Scientist: What surface of the target does the binder cover?

Colleague: It covers several strands, a short helix and the neighbouring loops of an actinomycete [ribosomal protein bS18]-alanine N-acetyltransferase. All structures and binding outcomes here are computed, not measured.

Scientist: The target sequence is: MIARATGTDLAALVEIERLCFGADAWSETLVRAELDALSRSVLVAREESVVVGYASVMATGDLADLQRVAVRPDRRGRGYGRRLLDEAMRVATLGGADRILLEVAADNGPAIALYRAAGFEELDRRVGYYGAGRDALVLRVDLDAR

The starting binder, a 78-residue minibinder, is: SAGEMILSALMEIYDFFKDASEEEFLKLAKDKFKYYKKSGLKVDDKELLKYEKAFYKEAKKNGMEGAAEFFRKEYINQ

Structure prediction before any mutation:
Amino acid sequence: MIARATGTDLAALVEIERLCFGADAWSETLVRAELDALSRSVLVAREESVVVGYASVMATGDLADLQRVAVRPDRRGRGYGRRLLDEAMRVATLGGADRILLEVAADNGPAIALYRAAGFEELDRRVGYYGAGRDALVLRVDLDAR
Amino acid sequence: SAGEMILSALMEIYDFFKDASEEEFLKLAKDKFKYYKKSGLKVDDKELLKYEKAFYKEAKKNGMEGAAEFFRKEYINQ
């Protein structure tokens, strides 16, 4: 089940950040800001009553920014990542976007594979963004169905 | 709004790079906004730089939430 997050999801999202990103996790302050922002669409995946993943997307004019897609490690491989991504892209389209930009760690093979399967292509590479030898990829997809 | 997308990026950079100097923060922001501009975001670079500096100073003084409130009031909603 994919739905809009509410403020009561804060603790679950902070835990998902810790589990998925470790040292690169968003702080609770940033997660709270994302949940409170009217301009962001924060989507949660639930397995029964348990939040197992989330995504955050925002559109302005015809450009969207997909800032996060994360699924609990013990729930990966069950299609939640793709469902979150598809819903985020649908939300961006409804918000008027005809293209989406995202950044992803260059060593995150599973996420890159997910994004490429959805049509994202590399726009650029930020060398050393996460530290020496740890690059970020900048990916973009054009949304043709408008 | 373009302003909200800019604010979101500044908050992410500040959160991730808490130990960055103002110079380092501005460089990271410039690099981030390069990709937004490549993708069609329209901004006045001189005005944006002014508000990036103000965001950083406000965040150091009053925290990121206060900086976001300041940025919305002074840049986005004005």

What does Y36R do, in the binder's second helix?

Colleague: It ranks worse than the start. Tyrosine rests against target D65 and L101. Arginine keeps L101 and forms salt bridges with D65 and E103, but the binder's first helix loses contacts with target M58, T60 and A64. The new charge pairs apparently do not make up for that.

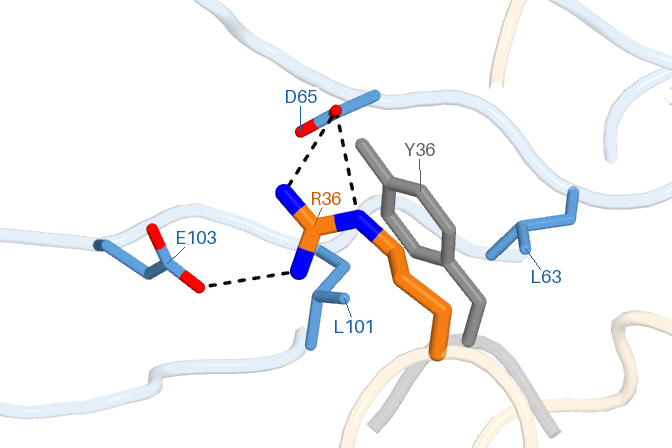
Y36R beside target D65, L101 and E103, with the old side chain gray, the new one orange and target residues blue. These views use one predicted model apiece and draw its polar contacts as dashes; only those that persist from model to model count as bonds in the text.

Scientist: And E65P, in the fourth helix?

Colleague: The modelled interaction gets much weaker. The glutamate lies against target T29, whereas the proline variant has no reliable placement. Proline lacks a backbone NH and may disrupt the helix.

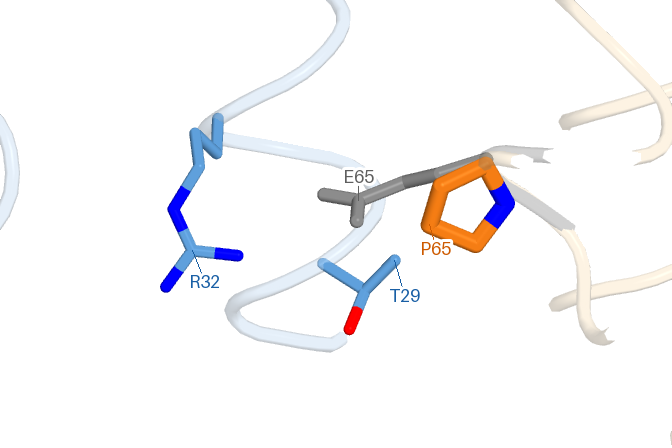
E65P overlaid on the earlier pose, near target T29 and R32.

Scientist: What about G40V, in a binder loop?

Colleague: Predicted affinity falls sharply. Glycine only grazes target R99, and with valine the model cannot settle on a binding position. The contacts explain little, though the loop may need a backbone shape that glycine adopts easily.

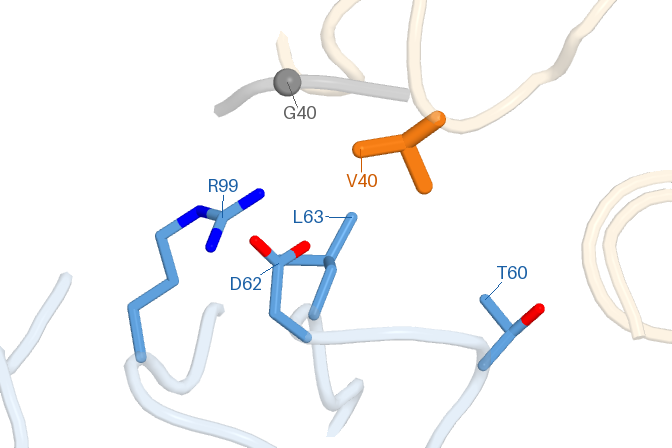
G40V overlaid on the earlier pose, near target L63 and R99.

Scientist: How does K32D fare, in the second helix?

Colleague: It is far less likely to bind, by the model. Lysine lies against target E103 and forms a salt bridge with it. Aspartate would bring negative charge toward that acid, which may be why no dependable pose emerges.

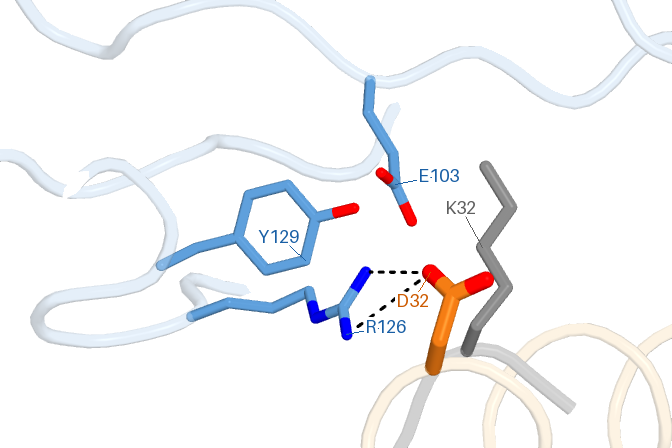
K32D with target E103, R126 and Y129.

Scientist: What happens with F16Y, in the first helix?

Colleague: It ranks about the same. Both rings sit against target D24 and Y130. The hydroxyl adds a hydrogen bond to D24 without evident benefit, so the starting design stays.

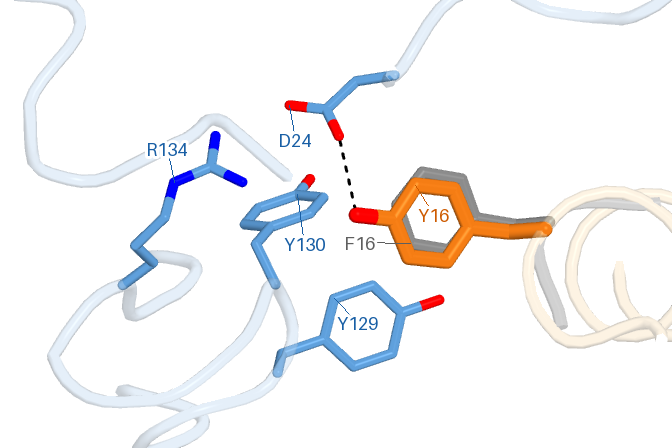
F16Y with target D24 and Y130.

Scientist: And E4M, near the start of that helix?

Colleague: It is predicted to bind worse. Glutamate hydrogen-bonds to target S39 and touches M58, while methionine keeps only M58. Binder M5 also loses target L63, and binder K38 its salt bridge with D124. A nonpolar side chain seems a poor partner for the serine.

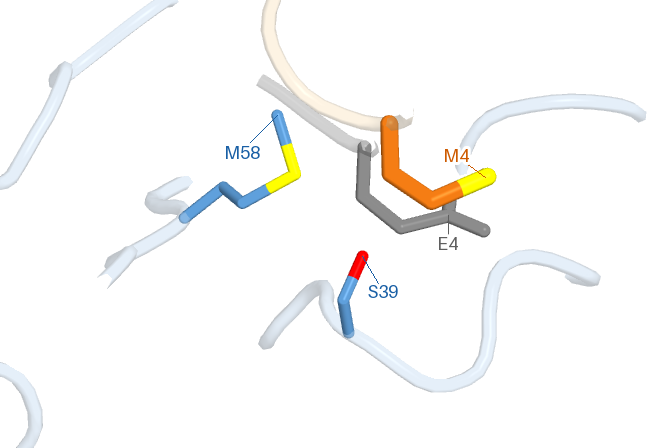
E4M with target S39 and M58.

Scientist: What does E12R do, in the same helix?

Colleague: Predicted affinity rises, making this the best design so far. Glutamate hydrogen-bonds to target Q67. Arginine lies along W26, L30 and Q67 and forms a salt bridge with target D65. Its length and positive tip probably outweigh the lost links from binder S8 to target R40 and binder K38 to D124.

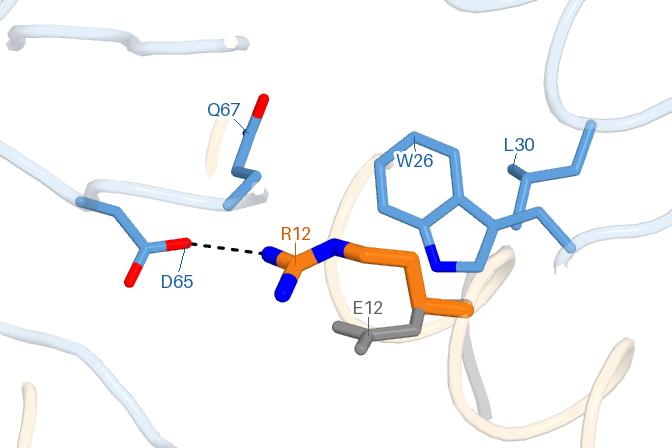
E12R with target W26, L30, D65 and Q67.

Scientist: With R12 carried forward, what about M5K?

Colleague: The modelled interaction gets weaker. Methionine nestles among target M58, A59, T60, L63, A64 and D65. Lysine keeps M58 and L63, hydrogen-bonds to the L63 backbone and pairs with D65, while binder R12 loses its own D65 bridge. The links lost in the last round return, but binder A2 and Y35 lose hydrogen bonds. Lysine may fill the site less well and compete with R12.

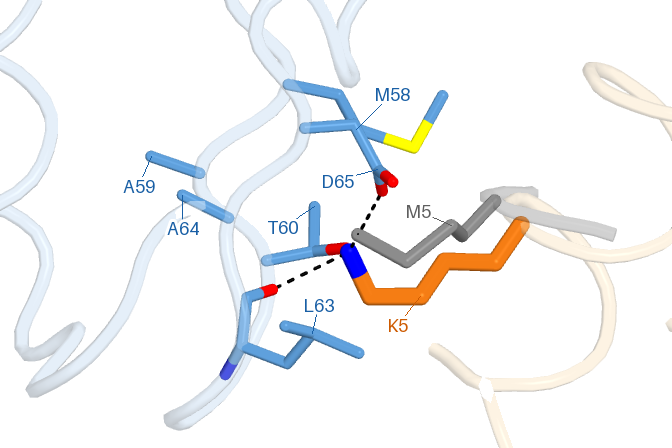
M5K with target M58, T60, L63 and D65.

Scientist: How does E4Q compare with the best design so far?

Colleague: It ranks worse. In this background, binder E4 has a salt bridge with target R40 as well as its hydrogen bond to target S39. Glutamine still touches the serine but makes neither bond. Since the shapes are similar, the charge probably matters.

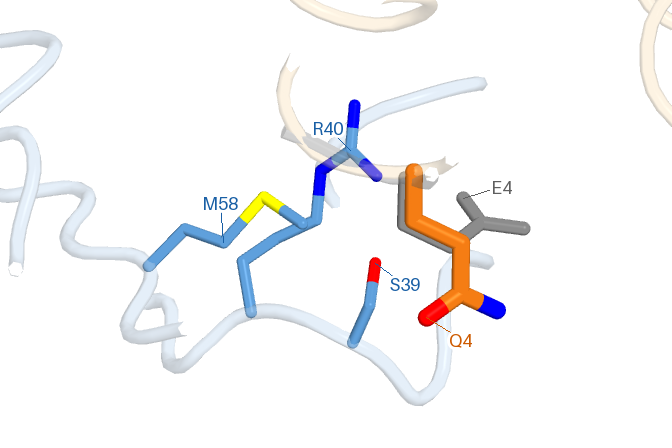
E4Q with target S39, R40 and M58.

Scientist: And M5A?

Colleague: It is predicted to bind far worse, with no trustworthy pose. A methyl group presumably cannot cover the patch around target M58, T60 and L63 as methionine does.

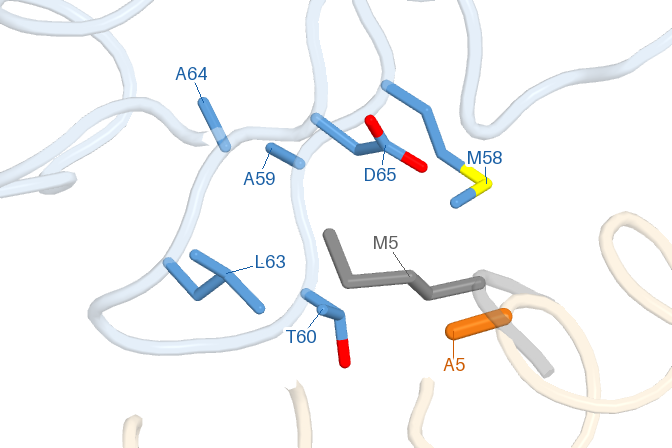
M5A with target M58, T60, L63 and A64.

Scientist: What does K32A do?

Colleague: Predicted affinity falls steeply, and again the binder's placement is uncertain. Alanine cannot pair with target E103, yet adds no opposing charge. Together with K32D, this suggests that losing the lysine is costly in itself.

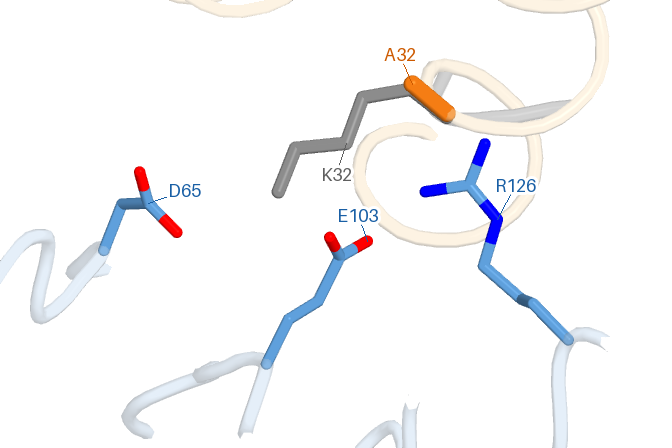
K32A overlaid on the earlier pose, near target D65, E103 and R126.

Scientist: What about F16L?

Colleague: The modelled interaction is essentially unchanged, and the best design so far stays. Leucine touches target D24 and Y130 just as phenylalanine does, so an aromatic ring seems unnecessary here.

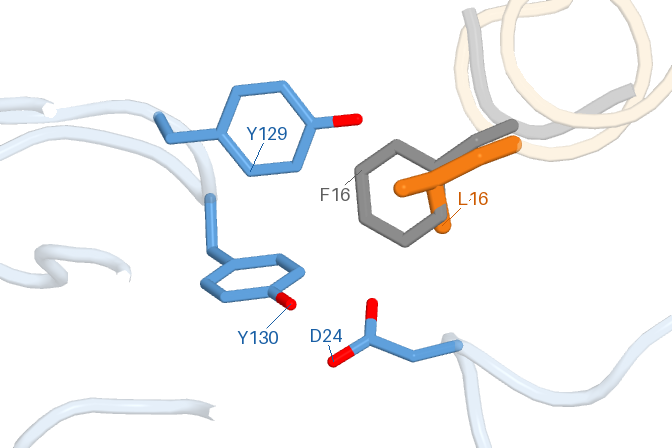
F16L with target D24 and Y130.

Scientist: And its neighbour, with D15L?

Colleague: That ranks far worse. Aspartate hydrogen-bonds to both the backbone and side chain of target S27 and touches L30. Leucine rests on T29 and L30 but cannot form those bonds. Binder E4 also loses target S39, and binder M64 loses T29. The aspartate probably helps hold the first helix in position.

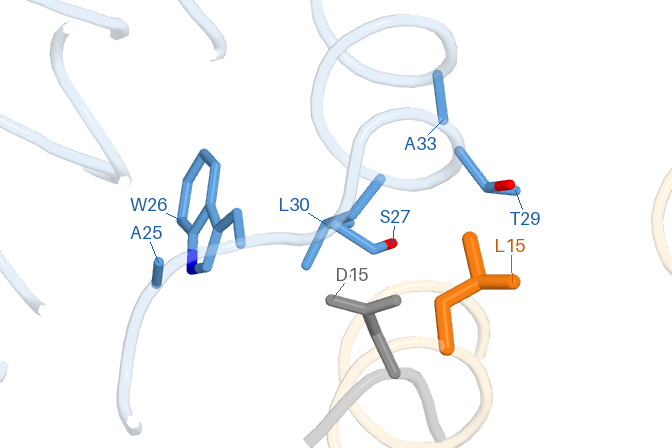
D15L with target S27, T29 and L30.

Scientist: How does F16R fare?

Colleague: It is more likely to bind, by the model, and becomes the best design so far. Where phenylalanine simply leans on target D24 and Y130, arginine forms a salt bridge with D24 and a hydrogen bond to the Y130 backbone. These seem to outweigh the nearby positive charge of target R134 and some contacts lost by binder M5, K32 and Y35.

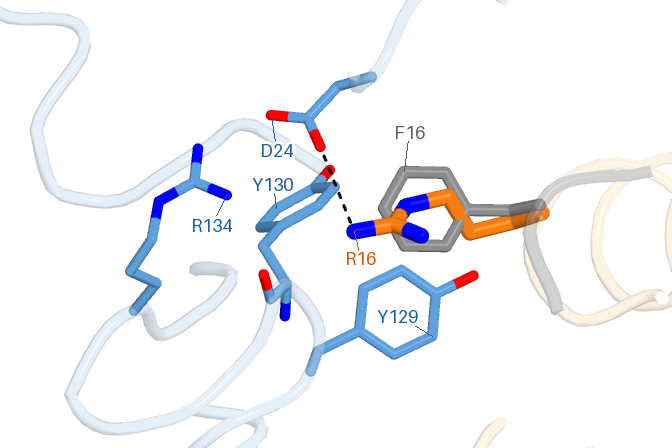
F16R with target D24, Y130 and R134.

Scientist: With R12 and R16 both in place, what does M5L do?

Colleague: Predicted affinity holds about level, so methionine stays. Leucine keeps target M58 and T60, gives up A59, L63 and A64, and picks up D65, while binder K32 settles back against E103. Given the lysine and alanine results, a sizeable hydrophobic side chain seems to be what counts.

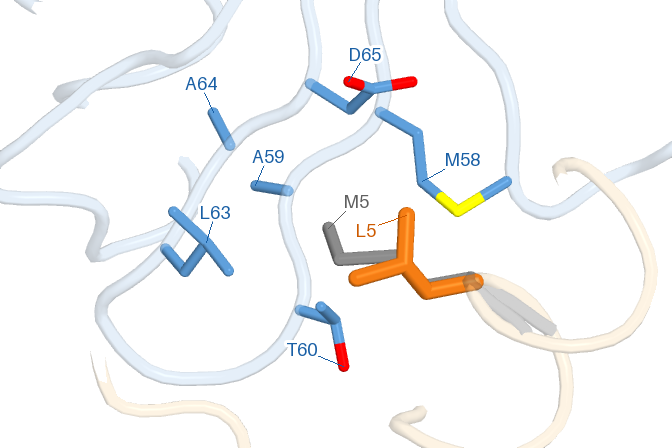
M5L with target M58, T60, L63 and D65.

Scientist: And E4S?

Colleague: It is predicted to bind worse. Serine hardly reaches target S39, R40 or M58, so the glutamate's hydrogen bond and salt bridge disappear. Binder L28 also loses target Y129. Like methionine and glutamine, serine lacks the acidic tip this site seems to favor.

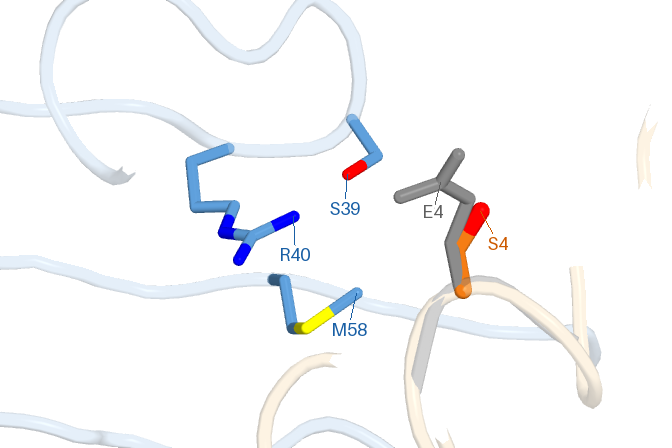
E4S with target S39, R40 and M58.

Scientist: What about R16M?

Colleague: The modelled interaction gets weaker, so arginine stays. Methionine touches target Y130 but loses the backbone hydrogen bond and the D24 salt bridge. Binder S39 also loses a hydrogen bond to target R140, although M5, Y35 and Y36 of the binder gain contacts. This fits the idea that positive charge gives arginine its edge over the uncharged residues tried here.

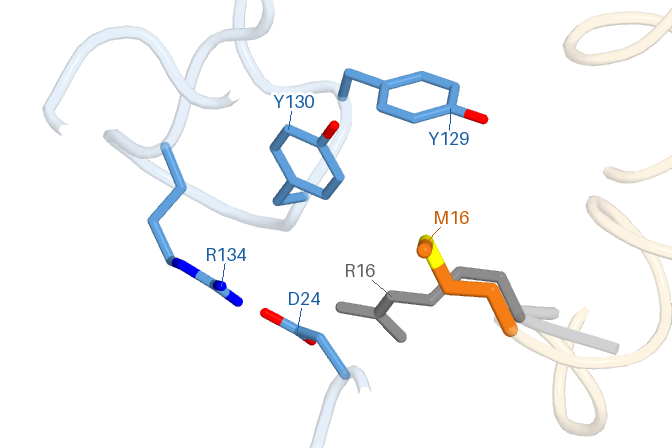
R16M with target D24, Y130 and R134.

Scientist: Which design is best overall?

Colleague: The one carrying E12R+F16R, which ranks far better than the start and has a confidently predicted interface. Its sequence is: SAGEMILSALMRIYDRFKDASEEEFLKLAKDKFKYYKKSGLKVDDKELLKYEKAFYKEAKKNGMEGAAEFFRKEYINQ

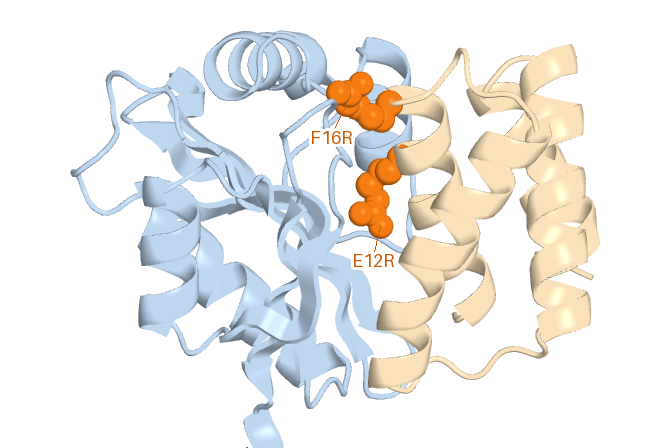
The final complex, with the target pale blue, the binder pale orange and the E12R+F16R side chains as orange spheres.

Scientist: So what does this target want from a binder?

Colleague: The predictions favor long, positive side chains facing the target's acids: binder R12 toward D65, R16 toward D24 and K32 toward E103. They also favor binder E4 beside target S39 and R40, binder D15 bonding to S27, and methionine or leucine at binder position 5, against target M58 and T60.

Positive charge is not favored everywhere, since lysine at binder position 5 and arginine in place of Y36 both rank worse despite new salt bridges. The predictions also argue against shrinking M5 to alanine, removing the charge of E4, D15, R16 or K32, and putting valine at binder position 40 or proline at 65.